Researcher: The target is a bacterial DUF4387 domain-containing protein: MATIYQTAKYIRSKSAGPFWFTIDIFCDGPERFAEFKNSKNIRAETFARIYGAEPDQVKLFFVPDINVIKISIPRKNPQGYRYEKDMHGGQQYTLILDVEL

The starting nanobody, numbered sequentially along its chain, is: QVQLQESGGGLVQAGGSLRLSCAASGNLSRLYLVGWYRQAPGKERELVASITLNGRADYADSVKGRFTISRDNAKNTVYLQMNSLKPEDTAVYYCAAIEIREEGDALVLGRGYDYWGQGTQVTVSS

This is the structural model for those sequences.
Amino acid sequence: MATIYQTAKYIRSKSAGPFWFTIDIFCDGPERFAEFKNSKNIRAETFARIYGAEPDQVKLFFVPDINVIKISIPRKNPQGYRYEKDMHGGQQYTLILDVEL
Amino acid sequence: QVQLQESGGGLVQAGGSLRLSCAASGNLSRLYLVGWYRQAPGKERELVASITLNGRADYADSVKGRFTISRDNAKNTVYLQMNSLKPEDTAVYYCAAIEIREEGDALVLGRGYDYWGQGTQVTVSS
């Protein structure tokens, strides 16, 4: 079973204000994109579990025109909170790399 | 720049055990994937086992149930525990790694290994 690391081309994480972040999964073509769209594990519940959020707070968007999957996730702590600074280093998206499709 | 150093190879009788170590010169948490490969004389190099930063391990069919890969980030070391060794396991064993590589604000995926160690000889006598 292929993983996100094995299937995606890029992953980008960006802040969406102090209370949210997004992960964009960029696929190399529509065939790789379809593997994500058809996967039983690429679901809000999966990412909610990884990031400690409720499933109904996680938004998952499949954008076929550009072969991107966008995941919107609430932050546990606002960006810039003092003892959260170690999590600002962009390591957030490494947590999803082993997810099987 | 990360350097990988293998150790723990040697001569062992069939049925015996060895533990290989792969020590990283930098912070192991910067390495997404660490793998052990082996190459016997006259054969192609083959994957033996690999482990990700998140602890997912994969094994070649020929070693499943006998070999265990593990990762100790505090010691900057990846281990390969090799049990029930067979003469067919005789090879030079190499440690290899993929670094977490960011370009701008994105993680670049799906690339080959960035670093290789020098290798350590494992010889299993009958």

Modeller: All structures and binding effects here are inferred by computation, not observed.

Researcher: The first step changes the binder's CDR3: Ile98 to Phe and Leu109 to Ala. Ile98 grazes target Tyr5. Leu109 rests against target Tyr5 and Ala8 through Ile11, pairing backbones with Lys9. Does this cost us binding?

Modeller: Yes, a large loss is predicted, with no reliable pose. Alanine probably leaves leucine's hydrophobic site underfilled, though Phe98 may contribute. The starting design remains the reference.

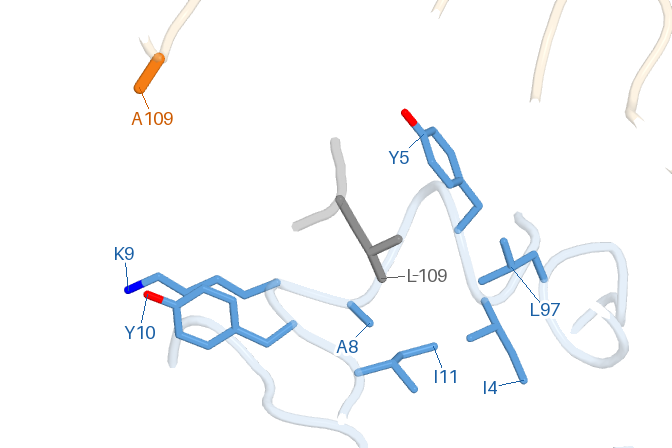
Leu109 to Ala near target Tyr5 and Ile11, with the old side chain gray, the new orange and target residues blue. These views use one predicted model apiece and draw its polar contacts as dashes; the discussion ignores those that don't recur across predictions.

Researcher: Take Leu109 to Ile with Asn54 to Ile. In CDR2, Asn54 hydrogen-bonds to target Thr94's backbone and touches Asp98. Does this affect binding at all?

Modeller: Yes, it is predicted to weaken it greatly, leaving no dependable pose. Ile54 cannot make that side-chain bond, and Ile109's earlier branching may fit poorly.

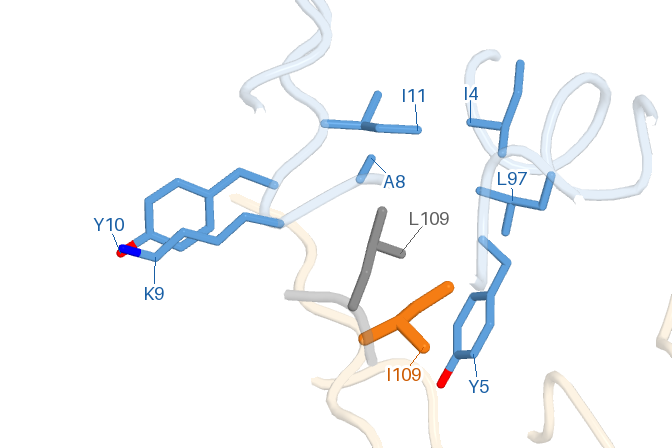
Leu109 to Ile near target Tyr5, Ala8 and Ile11.

Researcher: Now Asn54 to Arg and Tyr32 to Phe. In CDR1, Tyr32 contacts target Tyr5 and Leu97 and hydrogen-bonds to Asp98. Is this a weaker or stronger partner?

Modeller: Far weaker, the predictions suggest, with no convincing placement. Arginine may be too long to reproduce asparagine's bond, but the edits aren't separated.

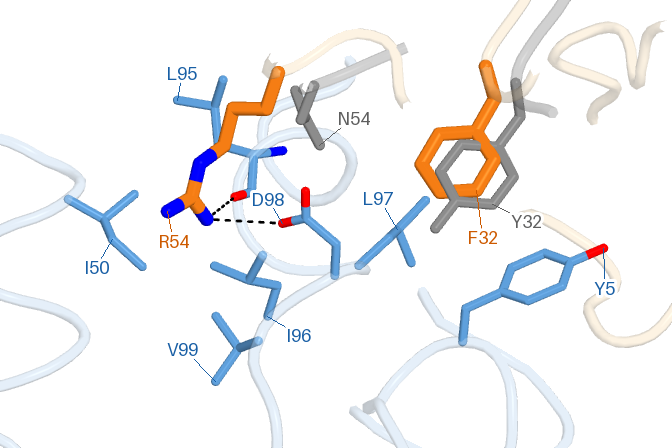
Asn54 to Arg and Tyr32 to Phe near target Tyr5, Leu97 and Asp98.

Researcher: Consider Tyr32 to Phe, Leu33 to Arg, Leu107 to Val and Gly110 to Asp. Leu33 has no steady contact, and Gly110 brushes target Tyr5. Leu107 pairs backbones with target Ile11 and touches Tyr93 and Leu97. Is there a cost?

Modeller: No, predicted binding improves, making this the reference. Phe32 keeps its packing without the hydrogen bond, and Arg33 grazes target Asp98. Val107 keeps the pairing and target Tyr93 but loses Leu97. Asp110 touches target Gln6 and pairs backbones with Tyr5, which the binder's Arg111 backbone also bonds. That added anchoring may outweigh the losses, including binder Glu102's bond to target Tyr93, but no single edit can be credited.

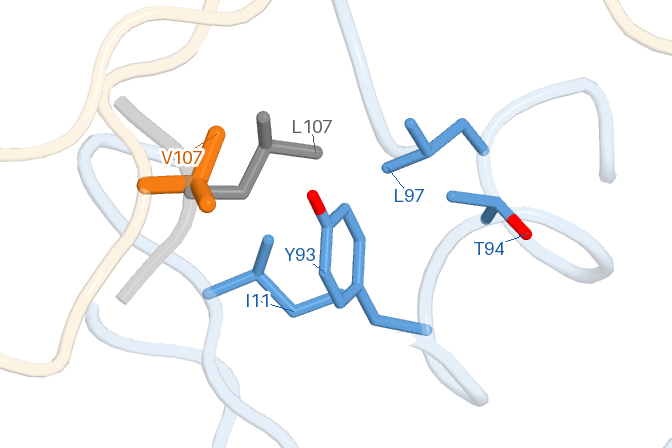
Leu107 to Val near target Ile11, Tyr93 and Leu97.

Researcher: What about Glu103 to Gln and Asp110 to Tyr? Glu103 lies against target Tyr10, and Asp110 against Tyr5 and Gln6. Does binding change?

Modeller: Yes, modelled binding drops sharply, and the pose is uncertain. A bulky ring might crowd the backbone pairing, or removing two negative charges might matter.

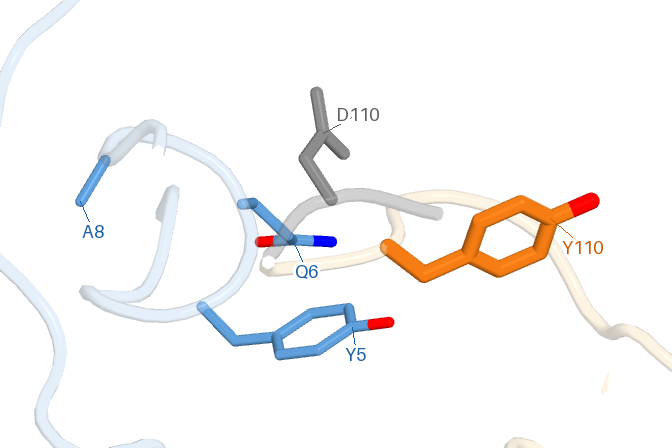
Asp110 to Tyr near target Tyr5, Gln6 and Ala8.

Researcher: Take Asp105 to Glu and Arg111 to Lys. Asp105 forms a salt bridge with target Arg12, while Arg111's backbone bonds to Tyr5. Weaker or stronger?

Modeller: Much weaker by prediction, without a trustworthy pose. Both charges are preserved, and the contacts don't explain the result.

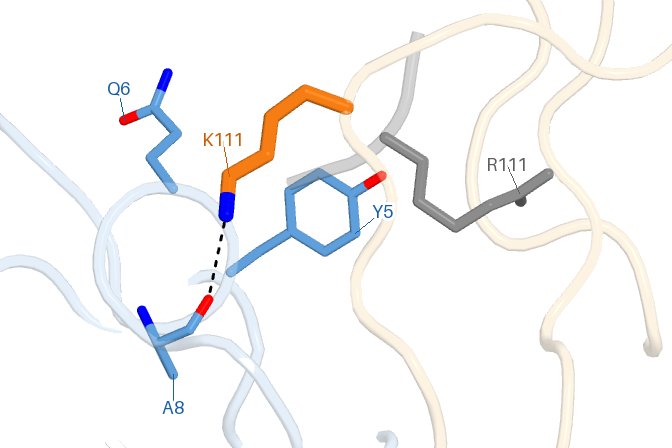
Arg111 to Lys near target Tyr5, Gln6 and Ala8.

Researcher: Pair Arg111 to Lys with Thr52 to Ser. In CDR2, Thr52 touches and hydrogen-bonds to target Asp98. Do we lose binding?

Modeller: Yes, heavily in the prediction, which finds no clear pose. Serine retains a hydroxyl, so the chemistry offers no obvious cause.

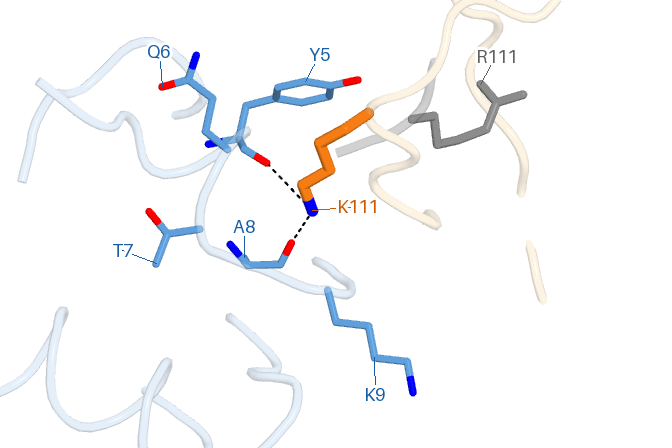
Arg111 to Lys near target Tyr5 through Lys9.

Researcher: Now Thr52 to Ser with Ala106 to Trp. In CDR3, Ala106 touches only target Tyr10. Does this do anything?

Modeller: Yes, it strengthens predicted binding and becomes the reference. Ser52 keeps the bond to target Asp98. Trp106 spreads across target Tyr10, Ile11, Arg12, Asp24 and Phe26, and binder Val107 gains packing against Ile11. The broad ring plausibly covers strand surface that alanine leaves bare, though it isn't tested alone.

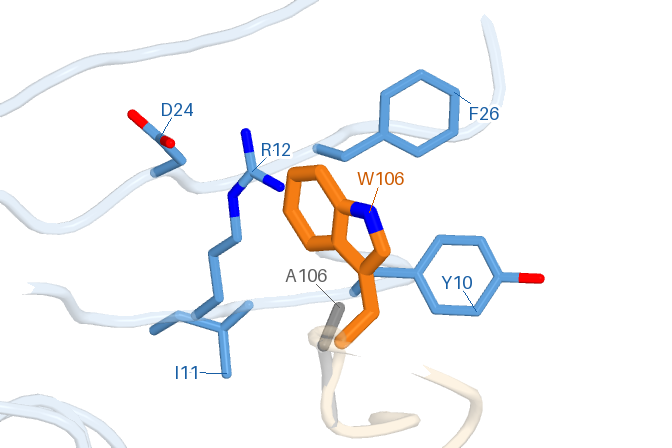
Ala106 to Trp near target Tyr10, Arg12 and Phe26.

Researcher: Consider Ser52 to Pro and Arg111 to Glu, whose current residues bond to target Asp98 and Tyr5 respectively. Is the variant weaker or stronger?

Modeller: Far weaker, computationally, with no credible pose. Proline lacks the hydroxyl and may distort CDR2. Glutamate's negative charge may also be unwelcome at 111.

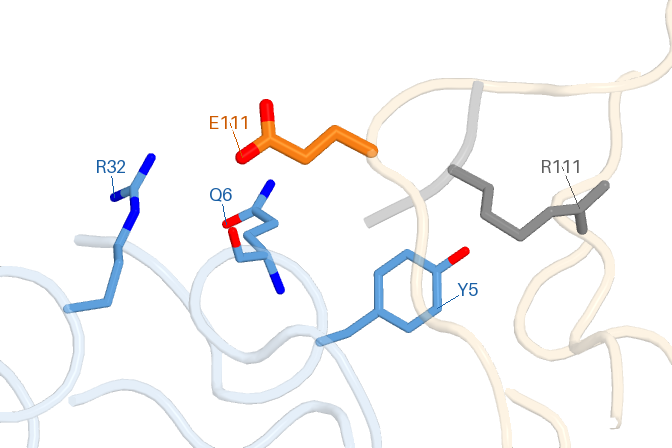
Arg111 to Glu near target Tyr5, Gln6 and Arg32.

Researcher: Take Trp106 to Arg, on that strand surface, with Arg56 to Thr. In CDR2, Arg56 bonds to target Asp98's backbone and forms a salt bridge with Glu100. Does it cost anything?

Modeller: Yes, predicted binding falls. Thr56 only skims target Asp98, and binder Asn54 loses its bond to Thr94. Arg106 still touches target Tyr10 and Phe26 but sits near the positive Arg12. Trading an attraction for a repulsion, with less packing, probably hurts.

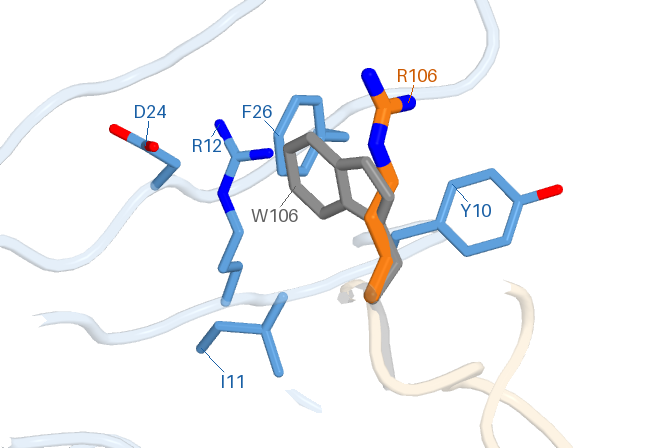
Trp106 to Arg near target Tyr10, Arg12 and Phe26.

Researcher: Now Val108 to Tyr and Arg111 to Ile. Val108 leans on target Tyr10, and Arg111 bonds to Tyr5. Is binding affected?

Modeller: Yes, it is expected to weaken greatly, and no pose is well supported. Tyrosine may crowd target Tyr10, while isoleucine removes a positive charge and may constrain the loop.

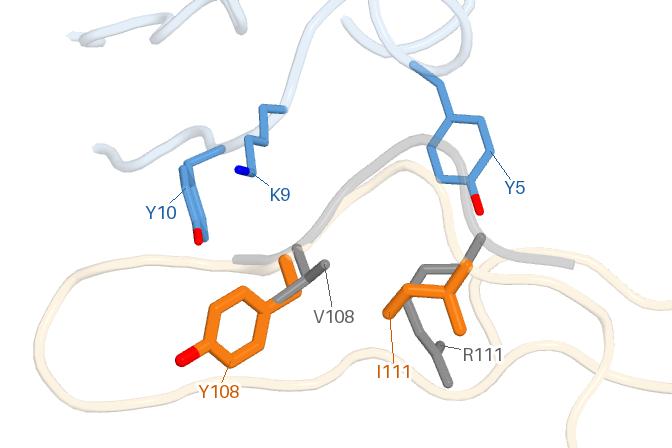
Val108 to Tyr and Arg111 to Ile near target Tyr5, Lys9 and Tyr10.

Researcher: What about Ser52 to Leu and Leu109 to Gly? Ser52 bonds to target Asp98, and Leu109's contacts now include Leu97. Weaker or stronger?

Modeller: Much weaker in the model, with the placement unresolved. Leucine has no hydroxyl for target Asp98, and glycine presumably empties the hydrophobic site.

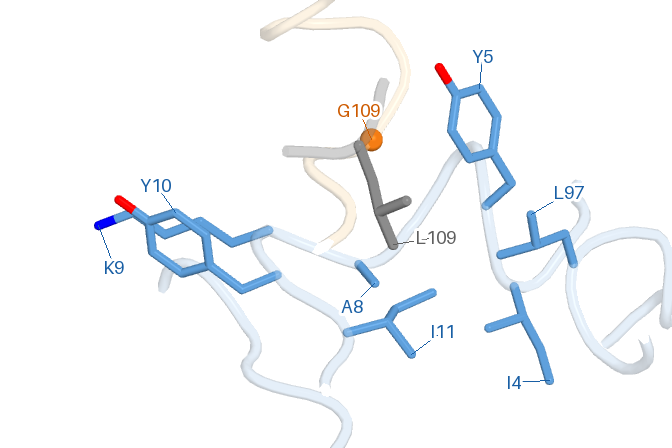
Leu109 to Gly near target Tyr5, Ile11 and Leu97.

Researcher: Take Val107 to Ser and Leu109 to Val. Their backbones pair with target Ile11 and Lys9 respectively, and Val107 touches Ile11 and Tyr93. Do we give up binding?

Modeller: Yes, predicted binding declines, and the pose shifts. Ser107 pairs with target Ser13 and bonds to Gly90 and Tyr93, while Val109 pairs with Ile11. The loop has slipped two residues along the strand, and binder Trp106 loses target Tyr10, Ile11 and Phe26. The new bonds apparently don't repay that packing.

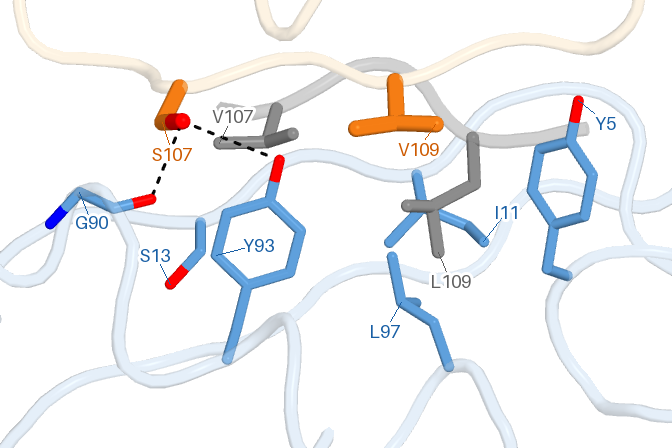
Leu109 to Val and Val107 to Ser near target Ile11, Ser13 and Tyr93.

Researcher: Consider Arg111 to Lys with Gly112 to Asp. Arg111's backbone bonds to target Tyr5, and Gly112 has no lasting contact. Does this alter binding?

Modeller: Yes, computed binding strengthens, and this becomes the reference. Lys111 packs against target Tyr5 and Gln6, and its side chain bonds to the backbones of Tyr5 and Ala8. Binder Arg33 and Arg56 lose a salt bridge and a hydrogen bond, respectively, with target Asp98. Lysine's amine may suit the carbonyls at this helix end, but both earlier Lys111 variants fare badly, so context seems to matter. Asp112 makes no steady contact and might help by shaping the loop.

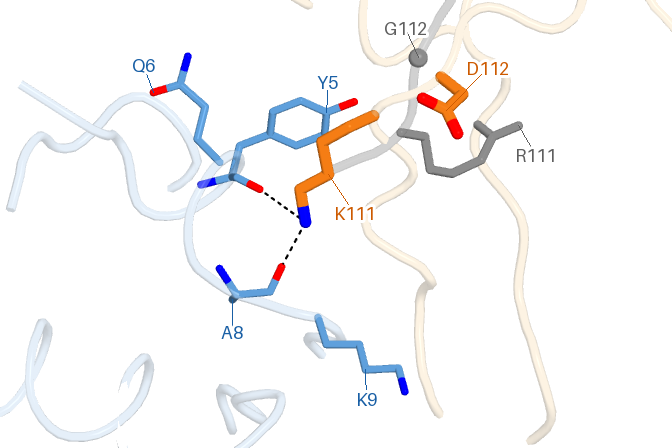
Arg111 to Lys and Gly112 to Asp near target Tyr5, Gln6 and Ala8.

Researcher: Now Ser52 to Thr, Val107 to Tyr, Val108 to Ile and Leu109 to Val. Ser52 bonds to target Asp98, and the other three line the Lys9 to Ile11 strand. Is this partner weaker or stronger?

Modeller: Far weaker, it appears from the prediction. Thr52 keeps its bond, but the pose moves. Tyr107 pairs with target Ser13, Ile108 makes only glancing contacts, and Val109 loses Lys9. Binder Trp106 leaves target Tyr10 and Ile11. Both Val109 variants slip, suggesting that leucine holds the alignment, though both also change position 107.

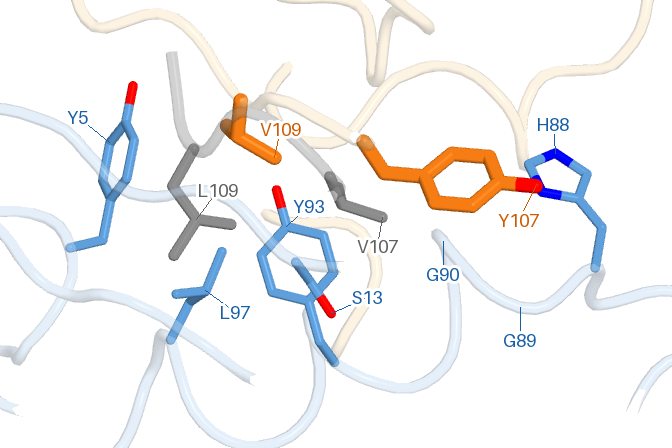
Leu109 to Val and Val107 to Tyr near target Tyr5, Ser13 and Tyr93.

Researcher: Take Phe32 to Asn, Leu53 to Gly, Ile100 to Val and Leu109 to Asn. Phe32 and Leu109 both contact target Tyr5 and Leu97, Leu53 touches Thr94, and Ile100 brushes Tyr93. Is there a binding penalty?

Modeller: Yes, a large one is predicted, with no reliable pose. All four edits remove hydrophobic surface, and the polar asparagines probably suit that nonpolar patch poorly.

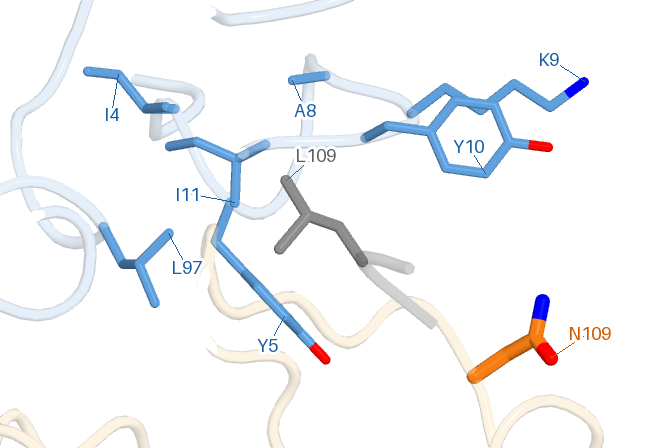
Leu109 to Asn near target Tyr5, Ile11 and Leu97.

Researcher: What about Ser52 to Glu and Asn54 to Asp? The current residues bond to target Asp98 and Thr94's backbone respectively. Does binding change?

Modeller: Yes, modelled binding weakens sharply, and the pose is unsettled. Both carboxylates likely repel target Asp98, and aspartate cannot donate asparagine's hydrogen bond.

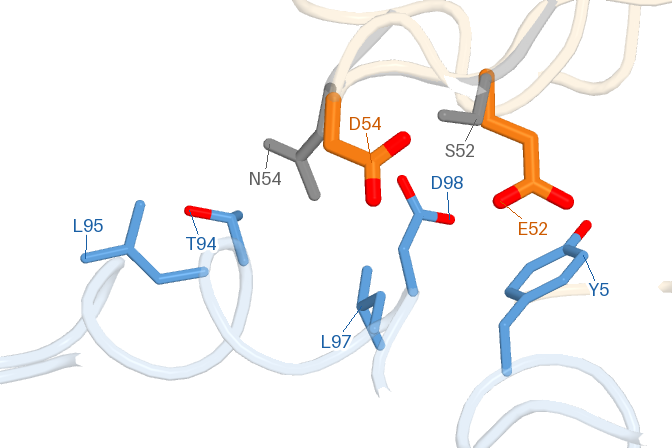
Asn54 to Asp and Ser52 to Glu near target Thr94 and Asp98.

Researcher: Which design is best overall, and what does this target want?

Modeller: The reference from step 14, which carries the edits of steps 4, 8 and 14, has a confident modelled interface and far better predicted binding than the start: QVQLQESGGGLVQAGGSLRLSCAASGNLSRLFRVGWYRQAPGKERELVASISLNGRADYADSVKGRFTISRDNAKNTVYLQMNSLKPEDTAVYYCAAIEIREEGDWVVLDKDYDYWGQGTQVTVSS

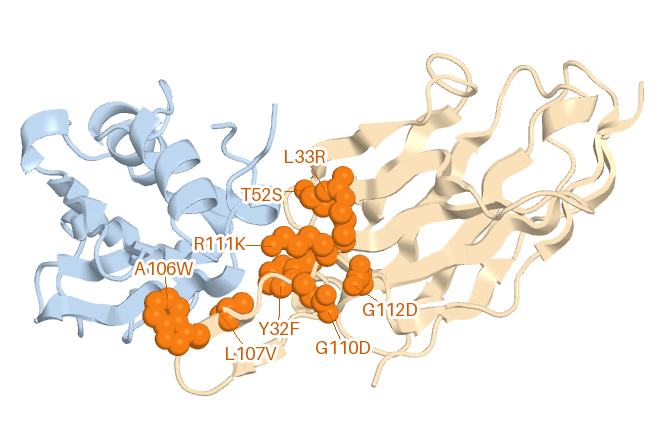
The whole final complex, with the target pale blue, the binder pale orange and side chains that differ from the start as orange spheres.

Modeller: Since edits come in groups, individual preferences are inferences. The predictions favor a CDR3 whose backbone pairs with target Ile11 and Lys9 through binder positions 107 and 109. They favor leucine at 109, where every replacement accompanies a loss, compact valines at 107 and 108, and a broad aromatic at 106 over target Tyr10 and Phe26. Binder Asp110 and Lys111, tested successfully together only alongside Asp112, hold the region around target Tyr5.

Elsewhere on the binder, they favor an aromatic at 32 against target Tyr5 and Leu97, a small hydroxyl at 52 for Asp98, Leu53 and Asn54 against Thr94, and a positive side chain at 56 for Glu100. They disfavor negative charge near target Asp98, positive charge beside Arg12, lost hydrophobic packing, and edits that slide CDR3 along the strand.